Client: What is the target, and what am I starting from?
Target sequence: MKTIILFTVLIFCSLSLKAQSESNSEESKFRFGFNLGANYSMIKPVNTPTANYEISNGIGYNLGVLMDYSVTDNFIISPKTELAIHNSSMEFRNNSNGSSYSYKILPISLNVMTHFKYKITGKKHIPYIFVGPNLKLPLSRNPTINTAYKTSYDIALDFGIGLENKVKNFIFAPELRYSYGLLNINGNPSLKGLKLHSISLVLNFT
Starting binder: SSAKEELKKFIKKYMKKQKKMYEDFKEEMKELREKKKKKGGKLSKEEEFEEIILEIGMIGYKLNMSILQRVLN

Co-folded model of the target and the binder:
């Protein structure tokens, strides 16, 4: 846990500092860009016999910045920072009186990630695969400590596929990304656990 | 603090690079629109796709720069 966070922060900081020191030369291994996308978040609870809840999952959005560092022609390290809006909630019902209330699950987060990309080069349209850590920092507050999720951080393993398309002055890369939640983010005593997964379609411009 | 000032410098450098890309988007869009007019309002399928991608890129640029400017302020 601490090792993954430290590794992600160290890679991002190192690449950013190196890119900053080379910005005056306009030198070739670094590409800076931005992205936007849509996500579908999926809540995975582990309940107890007394839990009474409903899950609502939906479409959210991503907006962020990225850098591609070409270690080789085929191997790219891509640190990214994205603002993510998730549209998932849980409704908890009281079995004895029928009252209920609803909580949004990680509705806004800052996602700091590093993707290790492998490209199959040699064409105008270059498919790639990727994998990497994703540190999710909540930007929204829960009203109490007994809410549906805790306000600390989450960590996911990201993986997926994309396609780089070279246009005259930039690269356009649609990307299909799965984020597999690794941490139990449960804050509700009625549940044994809670994880957040997502699938995203992200459009990268570098 | 010193860390805050270094972050602002990095953001400003990043925004300058992205403004250059946005000017390139605008120039490519202008070229496509002039080509469309010259061809009687028709573009190839590839050119139509490029026009859509450029529009999305310009929207993405504006959204990202708006957020980054608020961070600088």
């Amino acid at each position: 846990m601490k090792t993954i966070i430290l590794f992600t922060v160290l890679i991002f900081c190192s690449l950013s500092l190196k890119a900053q020191s080379e910005s005056n030369s306009e030198e070739s291994k670094f590409r800076f860009g931005f992205n936007l996308g849509a996500n579908y978040s999926m809540i995975k609870p582990v309940n107890t016999p007394t839990a009474n809840y409903e899950i609502s999952n939906g479409i959210g959005y991503n907006l962020g910045v990225l850098m591609d560092y070409s270690v080789t022609d085929n191997f790219i390290i891509s640190p990214k920072t994205e603002l993510a809006i998730h549209n998932s909630s849980m409704e908890f019902r009281n079995n004895s009186n029928g009252s209920s209330y609803s909580y949004k699950i990680l509705p806004i987060s800052l996602n700091v990630m590093t993707h290790f990309k492998y490209k199959i080069t040699g064409k105008k349209h270059i498919p790639y695969i990727f994998v990497g850590p994703n540190l999710k920092l909540p930007l929204s507050r829960n009203p109490t400590i007994n809410t549906a999720y805790k306000t600390s951080y989450d960590i996911a393993l990201d993986f997926g596929i994309g396609l780089e398309n070279k246009v005259k002055n930039f690269i356009f890369a649609p990307e299909l990304r799965y984020s597999y939640g690794l941490l139990n983010i449960n804050g509700n005593p009625s549940l044994k656990g809670l994880k957040l997964h997502s699938i995203s379609l992200v459009l990268n411009f570098t | 603090s010193s860390a805050k000032e270094e972050l602002k410098k990095f953001i400003k450098k990043y925004m300058k690079k992205q403004k250059k890309m946005y000017e390139d988007f605008k120039e490519e869009m202008k070229e496509l629109r002039e080509k469309k007019k010259k061809k009687g309002g028709k573009l190839s399928k590839e050119e139509e796709f490029e026009e859509i991608i450029l529009e999305i890129g310009m929207i993405g640029y504006k959204l990202n720069m708006s957020i980054l400017q608020r961070v600088l302020n």

Consultant: The target is a PorT family protein from Bacteroidota, and the sequence may be only one domain of it. The binder is a 73-residue minibinder. Its structures and binding effects are all computed estimates, and only experiments could confirm them.

Client: What does the site look like?

Consultant: It is mostly strands with a greasy, aromatic surface: target F32, F34, L36, F170, F172, L203 and F205, with target G33, L63 and V65 nearby. Target loops add the positive K124 and K168. Two binder helices cover it. The starting design is the first running best.

Client: Begin with Y14→F in helix 1. Y14 packs on target F32, G33 and V65, and its side chain H-bonds to the backbone of target G33. Is this mutation expected to be affinity-enhancing or affinity-reducing?

Consultant: Expected to be reducing, by a wide margin, so the starting design stays. F14 still packs on target F32 and V65, but the H-bond and the G33 contact are gone. The ring survives and only the hydroxyl is lost, so that H-bond probably matters.

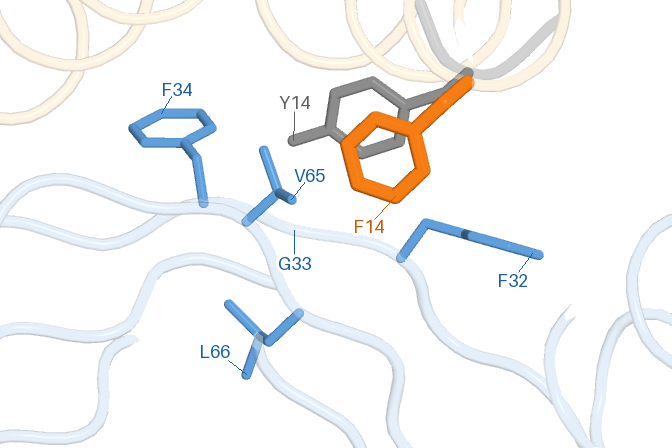
Close-up of Y14→F, with the old side chain in gray, the new one in orange and target residues F32, G33, F34, V65 and L66 in blue. Only one of the repeated predictions is pictured each time, with dashes for its possible hydrogen bonds; the discussion ignores those that don't recur across predictions.

Client: Next is L63→F in helix 2. The binder's L63 packs on the target's own L63. Is the mutation likely to strengthen binding?

Consultant: No, it probably weakens it greatly, and the running best is unchanged. The model cannot place F63 reliably, so there are no new contacts to read. The larger aromatic ring may simply fit poorly here.

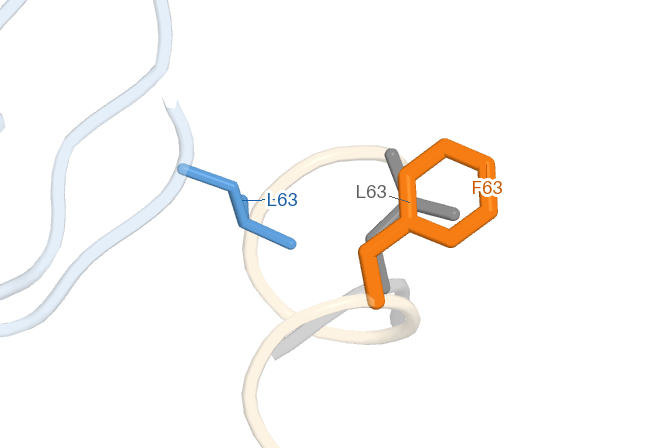
Close-up of L63→F beside target L63.

Client: I'm tempted to drop M21→D from the panel. M21, in helix 1, packs on target T206. Would that mean missing a better binder?

Consultant: No, drop it; binding is predicted to decline sharply. D21 makes no lasting contact with the target. Q18 also loses target G33 and D24 loses target N169, while F49 gains target F172. A negative charge probably sits badly beside so many hydrophobic residues. The starting design still leads.

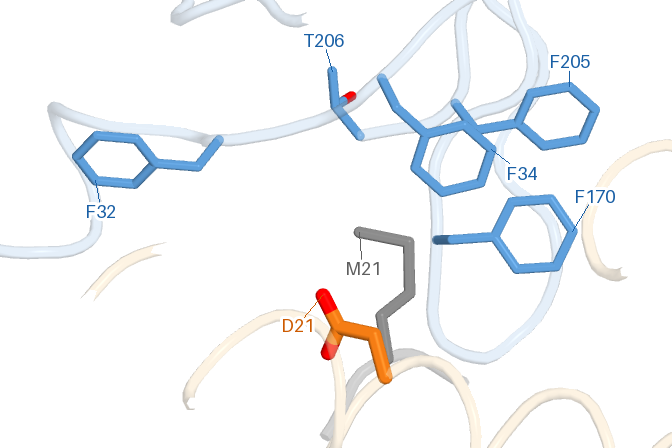
Close-up of M21→D with target residues F32, F34, F170, F205 and T206.

Client: I53 in helix 2 packs on target F170, F172 and F205. If we make I53→Y, do we lose affinity?

Consultant: Yes, affinity is predicted to fall a long way, and the mutation is not kept. Y53 has no dependable modelled position. It is bulkier than isoleucine and carries a polar hydroxyl, either of which could be unwelcome among those phenylalanines.

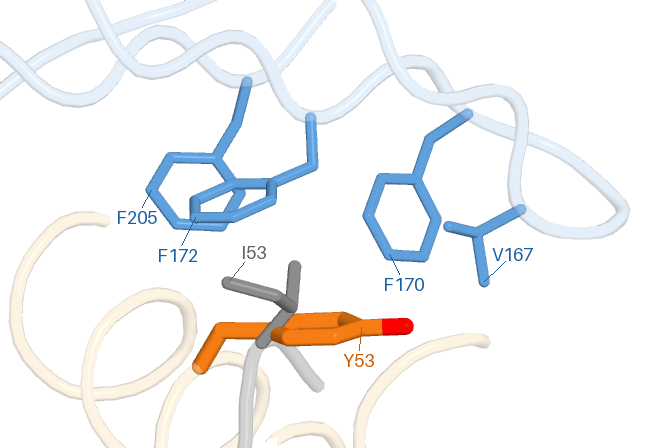
Close-up of I53→Y with target residues V167, F170, F172 and F205.

Client: Same position, same starting contacts, but I53→E. Does it impair binding of this binder to the target?

Consultant: Yes, binding is predicted to be impaired, clearly though less drastically than with tyrosine. E53 keeps only target F172. Elsewhere, E46 loses its salt bridge with target K124 and Q18 leaves target G33, while N64 gains target G64. A charged side chain is likely a poor partner for aromatic rings. The running best stands.

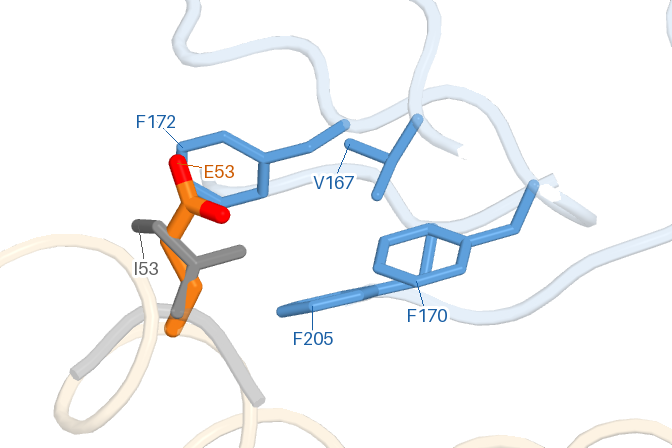
Close-up of I53→E with target residues V167, F170, F172 and F205.

Client: Back to helix 1 for K17→P. K17 packs on target F32. Enhancing or reducing?

Consultant: Expected to be reducing, by a plain margin, so K17 stays. P17 still packs on target F32, but its surroundings shift. Y14 gives up its H-bond to and packing on target G33 and touches target S16 instead. Q18's H-bond moves from the backbone of target F32 to that of G33, and N64 gains one to the backbone of target N35. Proline tends to disrupt helices, which may explain the shift.

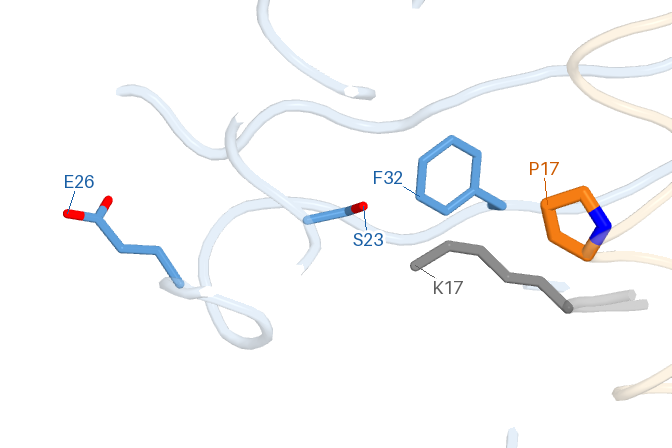
Close-up of K17→P with target residues S23, E26 and F32.

Client: And K17→I, replacing the same packing on target F32? Is that likely to strengthen binding?

Consultant: No, it probably weakens it, and by a lot; the mutation is set aside. I17 only grazes target F32, and Y14 again loses its packing on target G33. Isoleucine is shorter than lysine, which may explain the thinner contact, but the contacts hardly account for so large a drop.

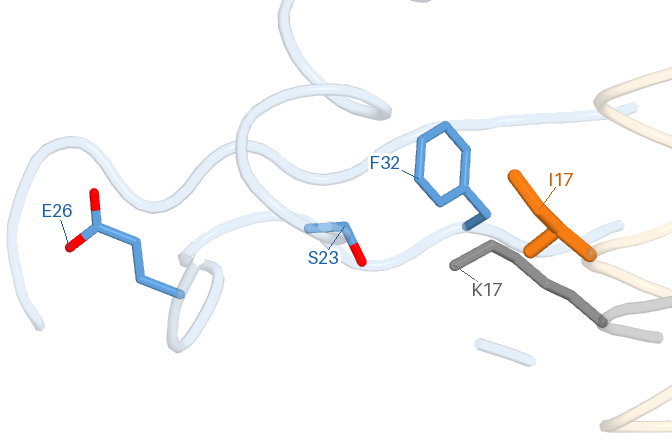
Close-up of K17→I with target residues S23, E26 and F32.

Client: I67→V trims a side chain in helix 2 that packs on target L63. I'm tempted to drop it from the panel. Would that mean missing a better binder?

Consultant: Yes, keep it; it is predicted to bind better, and it becomes the running best. V67 itself touches target L63 only lightly. The gain nearby is N64's side-chain H-bond to the backbone of target N35. Perhaps the smaller residue leaves room for that, though the contacts don't prove it.

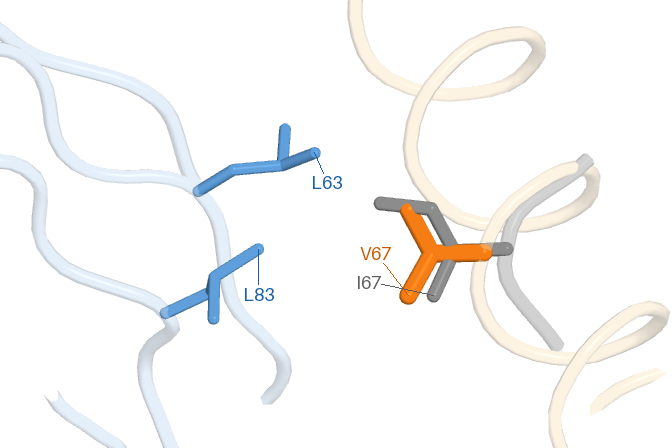
Close-up of I67→V with target residues L63 and L83.

Client: With V67 in place, consider E50→N in helix 2. E50 packs on target V167. If we make the mutation, do we lose affinity?

Consultant: No, we are predicted to gain it, and N50 joins V67 in the running best. N50 has no steady contact of its own, but F49 now packs on target F172 and N64 on target G64. Removing a negative charge from beside a hydrophobic valine is a plausible reason.

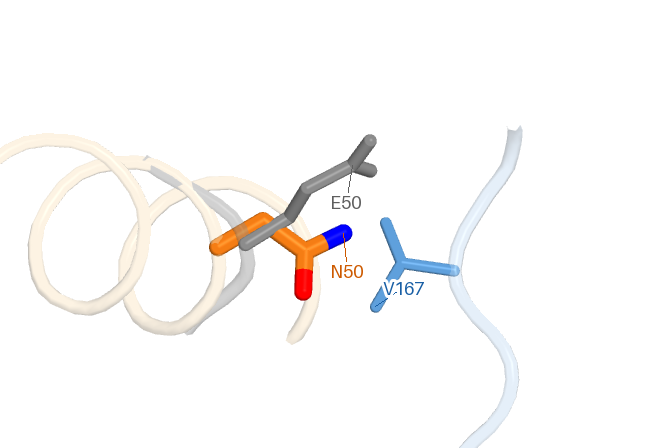
Close-up of E50→N with target residue V167.

Client: Now E28→Y in helix 1. In the running best, E28 makes only slight contact with target V167, K168, N169 and F170. Does the mutation impair binding?

Consultant: No, it is predicted to improve binding, and Y28 is carried forward with V67 and N50. Y28 packs on target V167 and K168, and N50 now reaches target V167 too. F49 loses target F172 and N64 loses target G64. A large aromatic side chain probably covers this edge better than a glutamate that was hardly engaged.

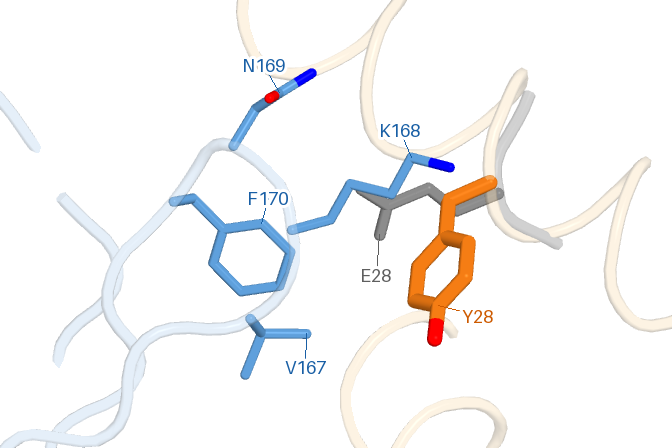
Close-up of E28→Y with target residues V167, K168, N169 and F170.

Client: L54→A, in helix 2, replaces a leucine that packs on target F170. Enhancing or reducing?

Consultant: Expected to be reducing, by a plain margin, so L54 stays. A54 has no steady target contact, and I53 loses target F170 as well. Alanine is probably too small to fill the space beside that phenylalanine.

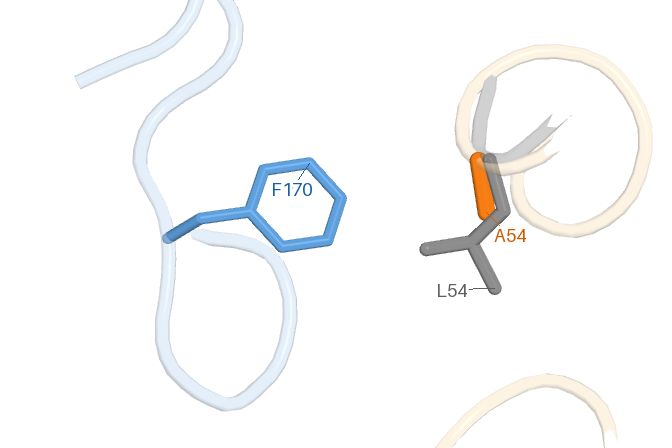
Close-up of L54→A with target residue F170.

Client: F25 in helix 1 packs on target F34, F170 and F205. Is F25→L likely to strengthen binding?

Consultant: No, it probably weakens it severely, and F25 is retained. L25 holds on to target F170 alone. Y14 leaves target G33 and M21 leaves target F170, while F49 picks up target F172. Leucine is hydrophobic too, so what is missing is probably the size and aromatic character of phenylalanine.

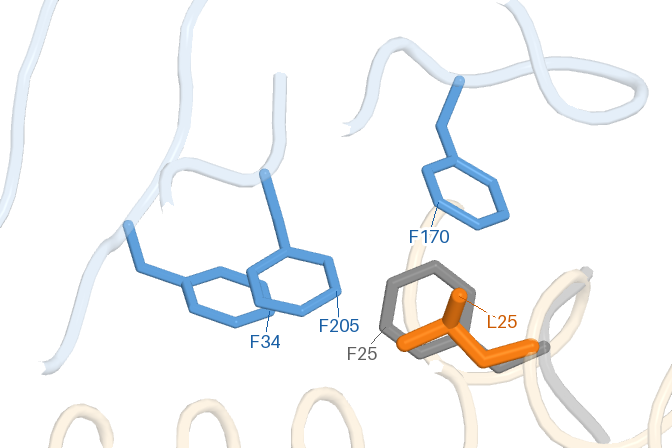
Close-up of F25→L with target residues F34, F170 and F205.

Client: I56→S puts a small polar residue in helix 2 where isoleucine packs on target L36, L203 and F205. I'm tempted to drop it. Would I miss a better binder?

Consultant: No, it is predicted to bind about the same, so the running best is unchanged. S56 only skims those three residues. Q18 loses its H-bond to the backbone of target F32, I53 loses target F205 and the binder's L63 loses the target's L63; N64 gains target G64. Those losses would suggest a penalty, and the contacts don't explain its absence.

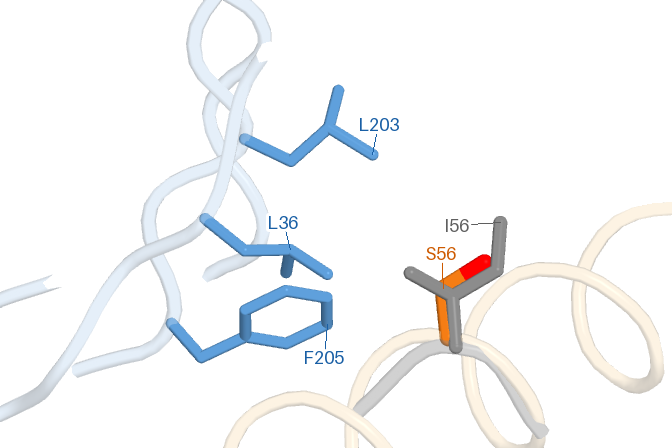
Close-up of I56→S with target residues L36, L203 and F205.

Client: Then I56→L, against the same three target residues. Do we lose affinity?

Consultant: No, affinity is predicted to be kept, but there is no gain to carry forward. L56 also touches target L36, L203 and F205 only lightly. Q18 and I53 lose the same contacts as in the serine variant, and N64 again gains target G64. With serine and leucine both neutral, this position looks tolerant.

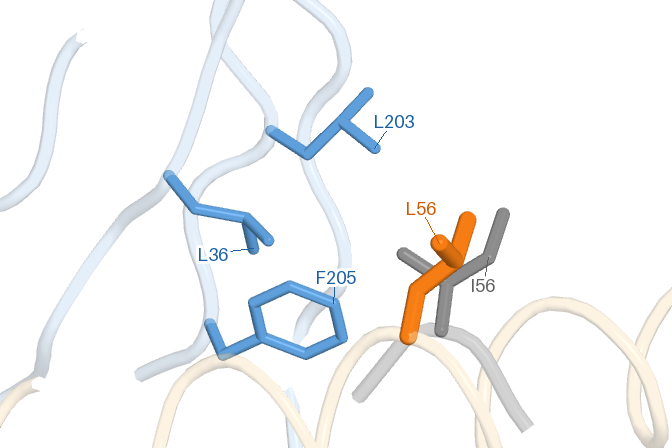
Close-up of I56→L with target residues L36, L203 and F205.

Client: E31 in helix 1 forms a salt bridge with target K168. Does E31→Q impair binding?

Consultant: No; binding is predicted to be left intact, at about the same level, and E31 stays. Q31 H-bonds to target K168 instead. Glutamine is uncharged but still polar, so an H-bond may be enough here.

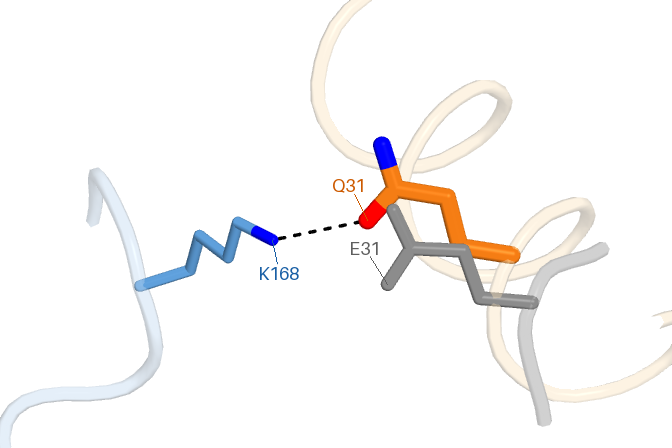
Close-up of E31→Q with target residue K168.

Client: Y61→R, in helix 2, swaps an aromatic residue that packs on target F34 for a charged one. Enhancing or reducing?

Consultant: Expected to be reducing, by a plain margin, so Y61 stays. R61 still packs on target F34, but M21 loses target F170 and I56 loses target L203. K13 gains an H-bond to the backbone of target A19. A charged side chain is probably a weaker match for F34 than an aromatic one.

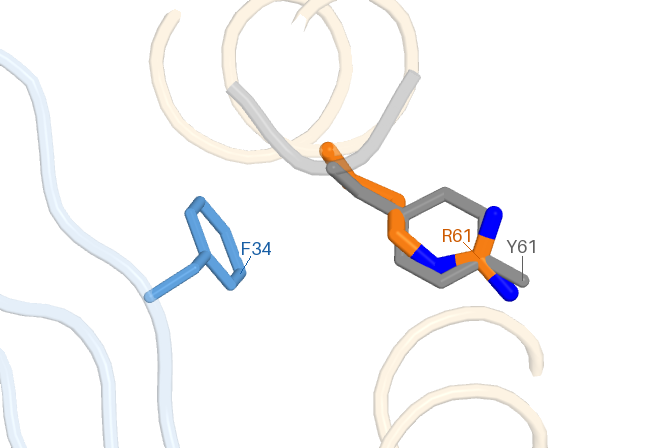
Close-up of Y61→R with target residue F34.

Client: K13 in helix 1 just brushes target Q20. Is K13→F likely to strengthen binding?

Consultant: No, it is probably neutral, and the running best holds. F13 packs on target Q20 and F32, and Y14 gains an H-bond to the backbone of target L66. Against that, Q18 loses its H-bond to the backbone of target F32 and M21 loses target F170. The gains and losses may offset each other.

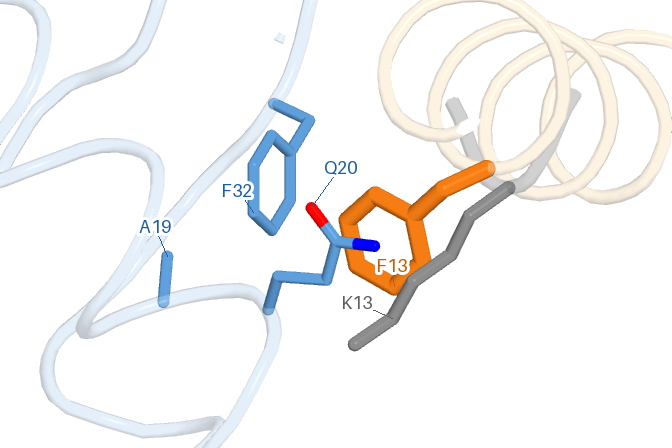
Close-up of K13→F with target residues A19, Q20 and F32.

Client: M21 now packs on target F34, F170, F205 and T206. I'm tempted to drop M21→Q. Would that mean missing a better binder?

Consultant: No, it is predicted to bind about the same, so M21 remains. Q21 trades that packing for an H-bond to the backbone of target T206. N64 gains target G64, and Y28 loses target V167. Unlike aspartate, glutamine is uncharged, which may be why it is tolerated, though the two were tried in different backgrounds.

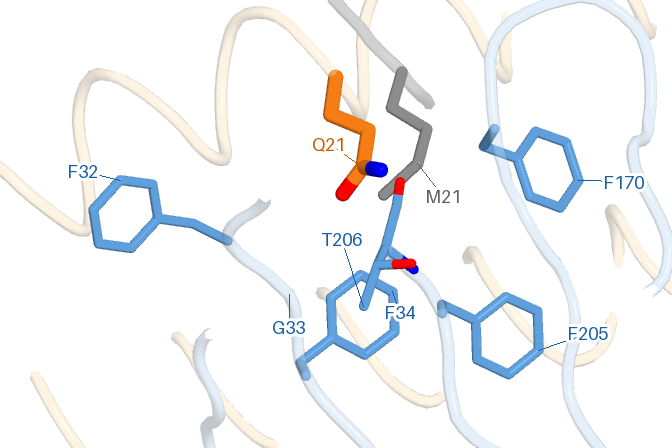
Close-up of M21→Q with target residues F32, G33, F34, F170, F205 and T206.

Client: Which design is best overall?

Consultant: The one carrying I67→V, E50→N and E28→Y, predicted to bind far better than the starting design.
Final binder: SSAKEELKKFIKKYMKKQKKMYEDFKEYMKELREKKKKKGGKLSKEEEFNEIILEIGMIGYKLNMSVLQRVLN

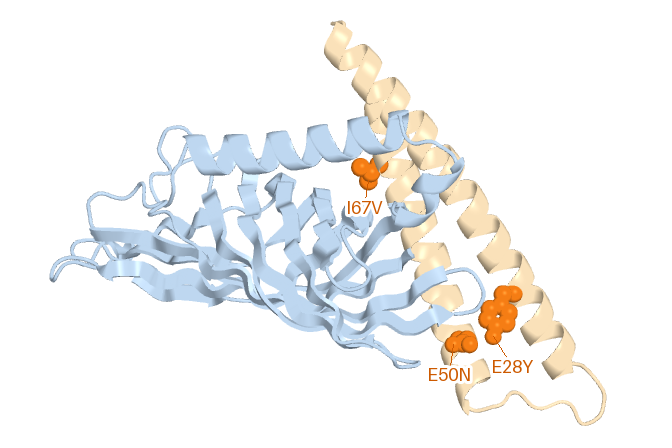
The whole final complex, with the target in pale blue, the binder in pale orange and the side chains that differ from the start as orange spheres.

Client: So what does this target want from a binder?

Consultant: The predictions favor a hydrophobic core with a few well-placed polar groups. F25 should stay a full aromatic, I53 and L54 should stay aliphatic, and L63 should not grow into phenylalanine. Y14 needs both its ring and its hydroxyl. Y61 is better aromatic than charged.

Client: And around that core?

Consultant: Y28 and N50 are favored over glutamates near target V167, and V67 over isoleucine near target L63. K17 is best left alone, since neither proline nor isoleucine works, for reasons only partly clear. Positions 13, 31 and 56 look forgiving in the changes tried. Position 21 accepts methionine or glutamine. F10, Q18, E46 and N64 also make contacts, but no mutation tests them directly.

Client: What should I avoid?

Consultant: The predictions disfavor acidic residues at 21 and 53, against the aromatic patch, and a shrunken side chain at 54. Extra bulk is also risky at 53 and 63. Contact changes alone are an unreliable guide: I56→S loses several at no predicted cost.